Side-chain recognition between an antibody Fv and Gar1

The target was Gar1, an H/ACA RNA-protein complex protein from the Asgard group: MNLRRLGKVLHVSKTGSIILRTQKIPGIGTSVVDKSLDRIGTVSDVFGPVTHPYVAVSPANNVDTDRLVNRVLYLYEG

The starting antibody Fv had these heavy and light chains: VH: QVQLKESGPGLVAPSQSLSITCTVSGFSITDSAFNWVRQPPGKGLEWLGMILFDDSQYYNSALKSRLSISKDNSKSQVFLKMNSLHTDDTARYYCARVSPVNPSYWGQGTTLTVSS VL: DIQMTQSPASLSASVGETVTITCRASGNINDFLAWYQQKQGKSPQLLVYYASDLADGVPSRFSGSGSGTQYSLKINSLQPEDFGSYYCQHFIFGQRTFGGGTKLEIK

Computed backbone of the complex, before any changes:
């Protein structure tokens, strides 16, 4: 199992997406986890500047997205 | 109200197998990772293994050959099996979901005694 | 596998004192370290994740620090409810190993 740092959560969008900034562009559809390895959601979009893009993560069910602000999330390869 | 509850045989003879069930109520287990941890009487914690949301399993390398972890999302249950029991396997066995951002949940543990 | 050496094994201190517990990993764990508290007769509880991030609800008198192979848990202004056992744990690459534990007794 490879756990790769995605980035720190900046905020939650008006539509409920978790917004992060990253240097390592993830694939759309990649699962996103916290360090406890709970599934947080799925990468739904990558946008903004090429060198420091933003990533939108569509949250999994029952995720309290407000508690994620300033937490580091990871890409789960599986 | 969230609860994790371990259920096991209590007493088992050496060389036999252990099966412990963790029954989870109060939330869906589908997206959570679960850990199994044991603690011999008067001793420290020992991690046994975990199962992830996608059924991937990881085990304590010293015990891997004897362990099997599985789950059934529809029954809200996580299972631990351990083969070839020794008296050294006498311990309290816990299931746990640990989160730095959400409340962590531990079962109360169930005691296993391995004795002739 | 990476082993965790935790010290001291036991510690006595008075209310109001500051104590420090240490863990040493046999290889670099890149801050993938947690601290747990276990009060007598209870299940363990998470205190610190990511070496220094307090879990929600944990009092600010607890702090974690360190990097690489050496990590510490500090408890400022010790309170009576802090007695019990403390464990570090690394969690690198789907492996997890607890330290041997520290029993903290309040004088």
């Amino acid at each position: 199992m490879n756990l790769r740092r995605l980035g720190k959560v900046l905020h939650v969008s008006k539509t409920g997406s978790i917004i992060l900034r990253t240097q390592k562009i993830p694939g759309i559809g990649t699962s996103v986890v916290d360090k406890s390895l709970d599934r947080i959601g799925t990468v739904s979009d990558v946008f903004g500047p090429v060198t420091h893009p933003y990533v939108a993560v569509s949250p999994a069910n029952n995720v309290d997205t407000d508690r994620l602000v300033n937490r580091v999330l990871y890409l789960y390869e599986g | 109200q969230v609860q994790l509850k371990e259920s096991g045989p209590g007493l088992v003879a050496p060389s036999q197998s252990l099966s412990i069930t963790c029954t989870v109520s109060g939330f869906s287990i589908t997206d959570s990772a679960f850990n199994w941890v044991r603690q011999p009487p008067g001793k420290g914690l020992e991690w046994l293994g975990m199962i992830l949301f996608d059924d991937s399993q990881y085990y304590n390398s010293a015990l891997k050959s004897r362990l099997s972890i599985s789950k059934d999302n529809s029954k809200s249950q996580v299972f631990l099996k351990m083969n070839s029991l020794h008296t050294d396997d006498t311990a309290r066995y816990y299931c746990a979901r640990v989160s730095p951002v959400n409340p962590s949940y531990w079962g109360q543990g169930t005691t296993l005694t391995v004795s002739s | 596998d990476i082993q965790m050496t935790q010290s001291p094994a036991s510690l006595s201190a008075s209310v109001g004192e500051t104590v420090t517990i240490t863990c040493r990993a046999s290889g670099n764990i890149n801050d993938f370290l947690a601290w747990y508290q276990q009060k007598q007769g209870k299940s363990p509880q998470l205190l610190v994740y990511y070496a220094s991030d307090l879990a929600d609800g944990v009092p600010s008198r607890f702090s974690g620090s360190g990097s690489g192979t050496q990590y510490s848990l500090k408890i400022n202004s010790l309170q009576p409810e802090d007695f019990g056992s403390y464990y570090c744990q690394h969690f690198i690459f789907g492996q997890r190993t607890f330290g041997g534990g520290t029993k903290l007794e309040i004088k």

The site centered on the Gar1 loop D34, K35, S36, L37, D38 and R39, which mixes charged, polar and aliphatic side chains. Nearby lay strand residues S31, V33, R71 and Y76, and the stretch from A60 to L68. Antibody residues are marked heavy or light and numbered sequentially along each chain; the others belong to Gar1. All structures and binding effects described here were computed, and none was measured.

The first mutant combined light Y49→K and light Y50→F, replacing tyrosines that rested against S36 and K35, respectively. It was less likely to bind than the starting design, by the model. No reliable pose emerged. A new positive charge near K35 may have been unwelcome, or a hydroxyl missed, but the substitutions could not be judged separately.

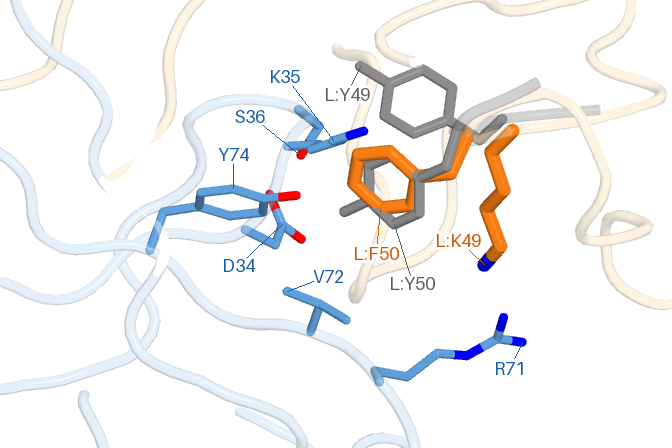
Light Y49→K and Y50→F are overlaid on the earlier pose near Gar1 D34, K35, S36 and R71, with old side chains gray, new ones orange and target residues blue. Here and below, any dashes link polar atoms that lie close in one sampled model; only those that persist from model to model count as bonds in the text.

Heavy D31→R came with light F91→M. The aspartate had formed a salt bridge and a backbone hydrogen bond with R39, while the phenylalanine lay against K35. The pair was expected to reduce affinity, and the complex could not be modelled with confidence. Arginine facing R39 plausibly turned attraction into repulsion, though the lost ring may also have mattered.

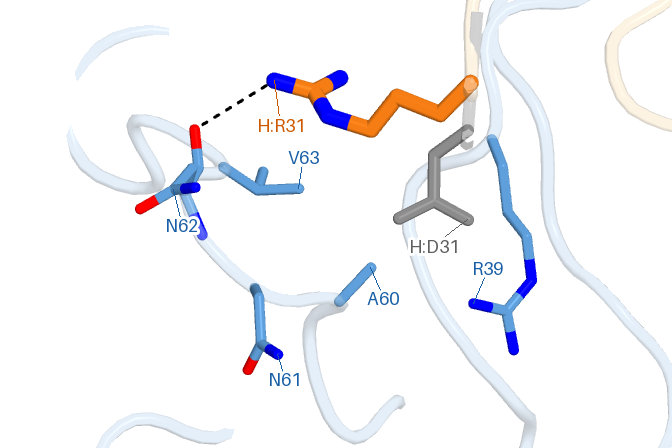
Heavy D31→R is shown with Gar1 R39 and A60 through V63.

Heavy S99→D altered a CDR-H3 serine that only grazed D34, S36 and D38. By the model, this mutant was far less likely to bind, and its placement was uncertain. A carboxylate so close to two target aspartates was probably repelled: a residue with little contact can still be constrained by its surroundings.

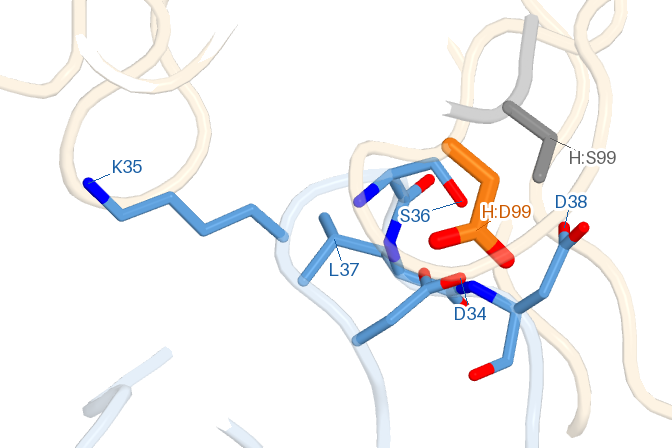
Heavy S99→D is overlaid on the earlier pose beside Gar1 D34 through D38.

Next came heavy F53→W with light F32→Q. Heavy F53 had nestled among S31, V33, R39 and Y76, and light F32 against K35. Together the substitutions were expected to reduce affinity. With no dependable pose, crowding by tryptophan and loss of the ring beside K35 both remained possible causes.

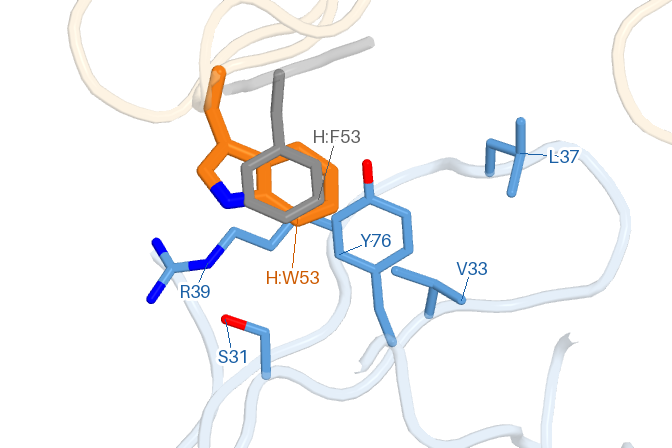
Heavy F53→W is shown among Gar1 S31, V33, L37, R39 and Y76.

Heavy Y58→K and heavy N102→Q replaced a tyrosine touching M1 and an asparagine that brushed D64. This mutant was more likely to bind, by the model, and became the running best. Heavy Q102 hydrogen-bonded to the N61 backbone and lay against V63, whereas heavy K58 only skimmed M1 and L37. Elsewhere, heavy M50 lost contact with L37, heavy L52 with Y76, and light F91 with K35. Glutamine's extra methylene may have supplied useful reach, although neither substitution was tried alone.

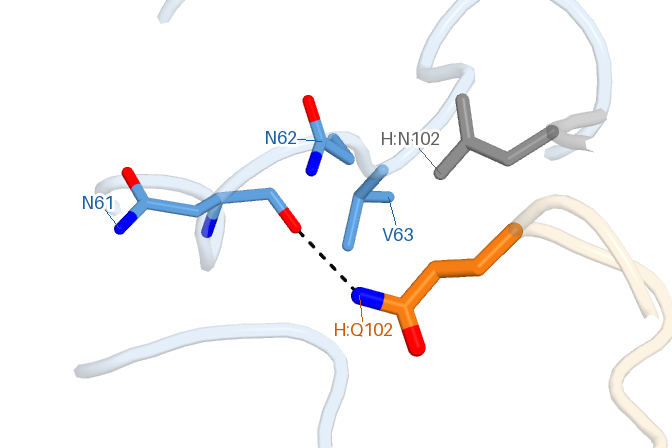
Heavy N102→Q is shown near Gar1 N61, N62 and V63, with the old binder overlaid on the new pose.

On that background, heavy L52→D was paired with light F32→R. The leucine had touched L37, and the phenylalanine now spanned D34, K35 and S36. A large reduction in affinity was expected, and no trustworthy pose was found. Both substitutions exchanged nonpolar surface for charge, which likely suited neither the greasy L37 nor the positive K35.

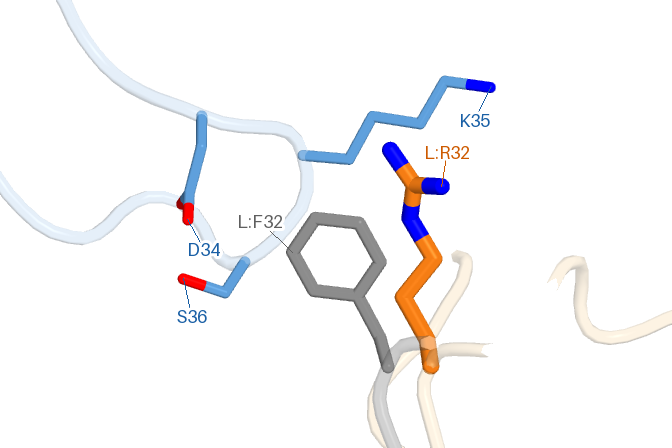
Light F32→R is overlaid on the earlier pose beside Gar1 D34, K35 and S36.

Heavy D54→V changed an aspartate that both leaned on Y76 and hydrogen-bonded to it. The model made this mutant far less likely to bind than the running best, and could not place it reliably. Valine's side chain cannot accept a hydrogen bond, suggesting that a well-placed polar partner for Y76 mattered.

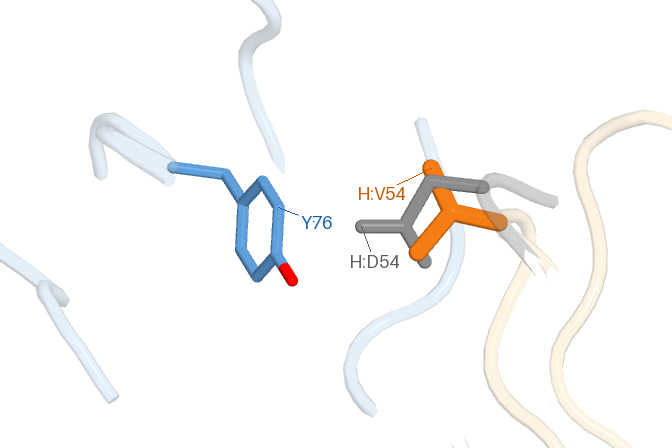
Heavy D54→V is shown beside Gar1 Y76.

Heavy F53→L and heavy D54→E together altered the ring among S31, V33, R39 and Y76 and the neighboring hydrogen-bond partner of Y76. They were expected to reduce affinity sharply, and the pose was again unresolved. Although both are conservative substitutions, leucine lacks a flat face and glutamate carries its charge farther out, so either could have spoiled the fit.

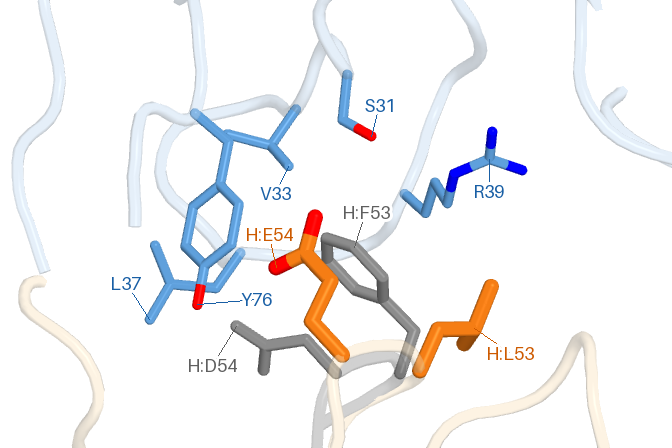
Heavy F53→L and D54→E are overlaid on the earlier pose near Gar1 S31, V33, R39 and Y76.

Light N30→D modified an asparagine in marginal contact with K35. The substitution was expected to enhance affinity and was carried into the running best. Light D30 formed a salt bridge with K35. Since aspartate and asparagine are nearly the same shape, the added charge was the likely source of the gain.

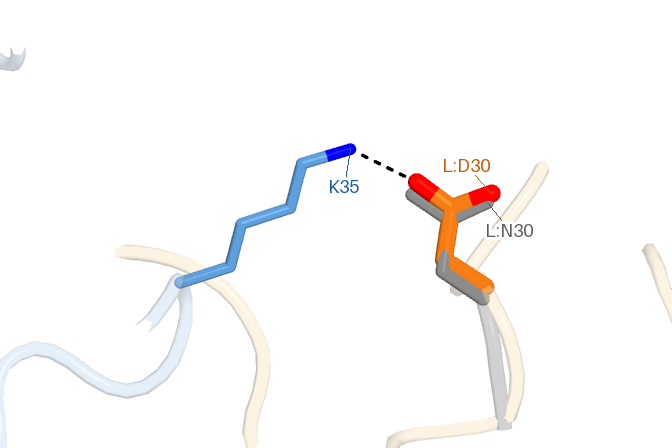
Light N30→D is shown beside Gar1 K35.

The next mutant carried heavy D31→E and light Y50→I. The aspartate had paired with R39, and the tyrosine by now hydrogen-bonded to D34 and rested on R71. Binding was less likely, by the model. Heavy E31 left R39 for the N61 backbone, to which heavy Q102 lost its hydrogen bond. Light I50 kept R71 but not D34. A new bond from the light L54 backbone to R67 apparently did not offset these losses.

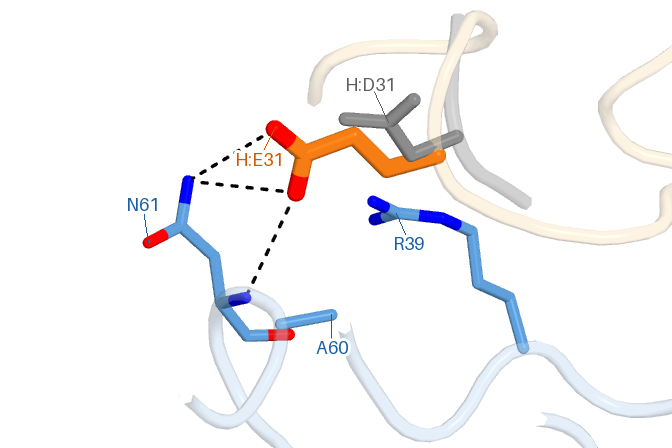
Heavy D31→E is shown with Gar1 R39, A60 and N61.

Light F32→H changed only the ring lying across D34, K35 and S36. It was expected to reduce affinity. Histidine retained just K35, and the salt bridge from light D56 to R67 disappeared, although heavy S56 gained a hydrogen bond to Y76 and heavy V101 reached I40. The smaller, more polar ring probably covered the loop less well.

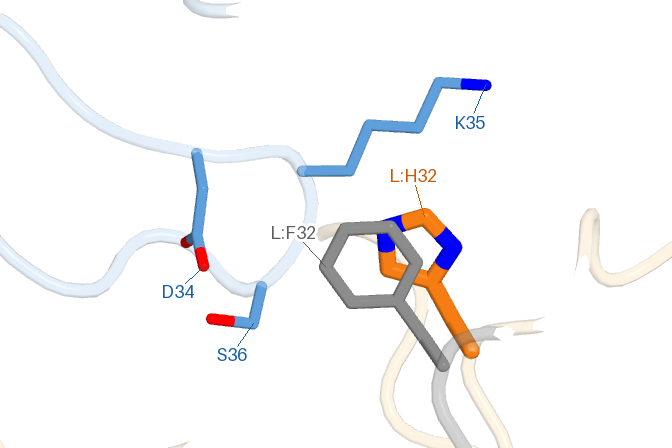
Light F32→H is shown against Gar1 D34, K35 and S36.

Light F32→N put an amide in place of the same ring and its contacts. By the model, this mutant was less likely to bind than the running best. Asparagine also touched only K35, and added contacts from heavy S56 to Y76, heavy K58 to M1 and heavy Q102 to N62 did not compensate. Broad coverage of the loop again seemed important.

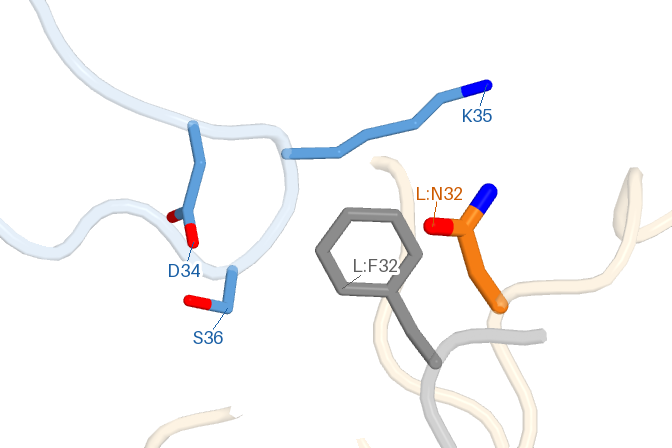
Light F32→N is shown against Gar1 D34, K35 and S36.

Heavy F53→Y added a hydroxyl to the ring seated among S31, V33, R39 and Y76. A reduction in affinity was expected. The tyrosine hydrogen-bonded to S31 and kept R39 and Y76, but lost V33. Heavy V101 also left V63, while heavy D31 gained contacts with A60 and N61, and heavy S56 with Y76. The new hydrogen bonds may have been worth less than the nonpolar contacts surrendered.

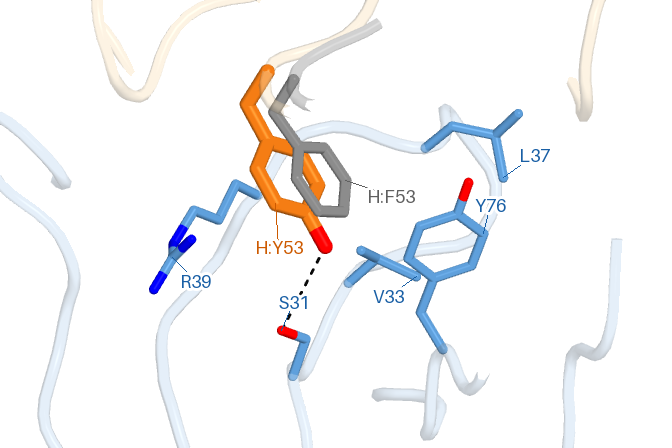
Heavy F53→Y is shown among Gar1 S31, V33, L37, R39 and Y76.

Light Y50→Q and light I92→A replaced the tyrosine engaging D34 and R71 and an isoleucine touching K35. The mutant was less likely to bind, by the model. Its pose shifted, with glutamine against K35 and alanine making no lasting contact. Heavy D31, A33 and M50 regained contacts with R39, D38 and L37, but heavy S99 lost its hydrogen bond to D38, and heavy V101 its hold on V63 and D64. Shrinking these light-chain side chains may have loosened the seating of CDR-H3.

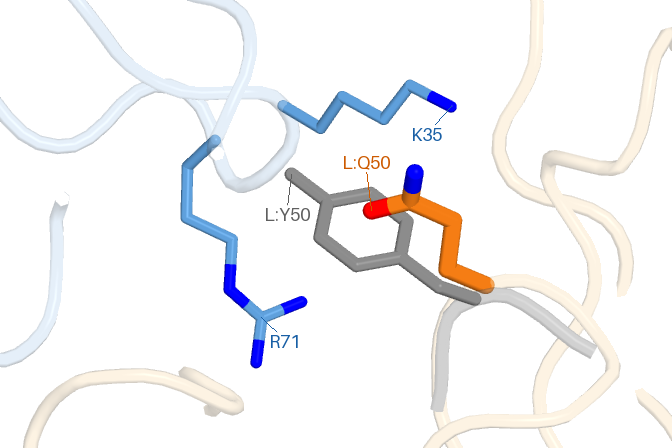
Light Y50→Q is shown near Gar1 K35 and R71, with the old binder overlaid on the new pose.

Heavy A33→N was combined with light F32→Y. The alanine had scarcely reached D38, and the phenylalanine covered D34, K35 and S36. The pair was expected to enhance affinity and was retained. Heavy N33 hydrogen-bonded to D38 and the L37 backbone, while light Y32 preserved the ring's contacts and added a hydrogen bond to the K35 backbone. Heavy L52 regained Y76 and light L54 bonded to R67, but D38 lost heavy S99 and its salt bridge with light R96. Both substitutions plausibly helped by satisfying polar groups on the loop, though their shares were unknown.

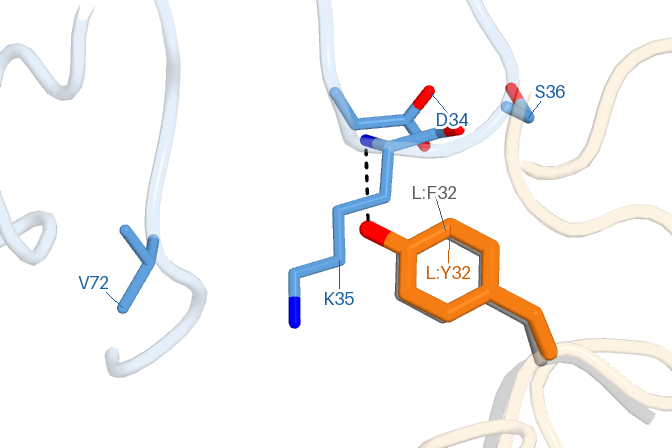
Light F32→Y is shown with Gar1 D34, K35, S36 and V72.

That mutant was the best overall, with a confidently modelled interface, and was far more likely to bind than the starting design, by the model. It carried heavy A33→N, Y58→K and N102→Q, and light N30→D and F32→Y.

Its sequences were: VH: QVQLKESGPGLVAPSQSLSITCTVSGFSITDSNFNWVRQPPGKGLEWLGMILFDDSQKYNSALKSRLSISKDNSKSQVFLKMNSLHTDDTARYYCARVSPVQPSYWGQGTTLTVSS VL: DIQMTQSPASLSASVGETVTITCRASGNIDDYLAWYQQKQGKSPQLLVYYASDLADGVPSRFSGSGSGTQYSLKINSLQPEDFGSYYCQHFIFGQRTFGGGTKLEIK

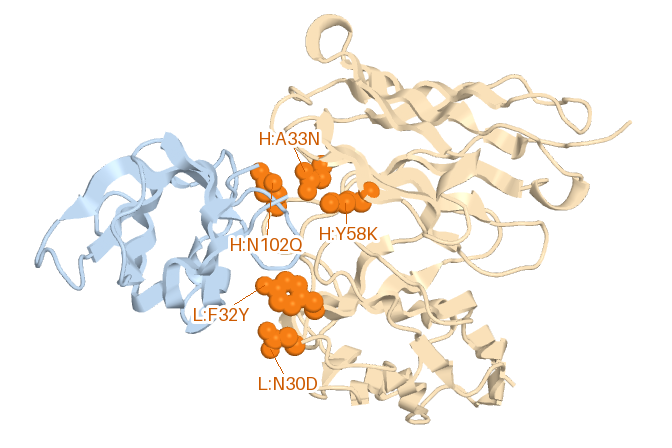
The final complex is shown with Gar1 pale blue, the antibody pale orange and side chains differing from the start as orange spheres.

The predictions favored a binder that enclosed the D34 to R39 loop. K35 suited a carboxylate at light 30 and a six-membered aromatic ring at light 32, with light I92 and F93 alongside. Light Y50 offered a hydrogen bond to D34, and heavy N33 a neutral polar partner for D38. Around V33 and Y76, the preferred arrangement was phenylalanine at heavy 53 and aspartate at heavy 54, beside the nonpolar heavy L52. Heavy V101 and Q102 engaged N61, V63, D64 and L68, while light D53 and D56 paired with R71 and R67, although light 53, light 56 and heavy 101 were never varied.

The clearest things to avoid, by the model, were an acid at heavy 99, valine at heavy 54, a hydroxyl on the heavy 53 ring and smaller polar residues at light 32. Paired substitutions also cautioned, less decisively, against positive charge near K35 or R39 and against replacing light Y50. Added hydrogen bonds tended to be favored when the ring contacts with the target survived intact.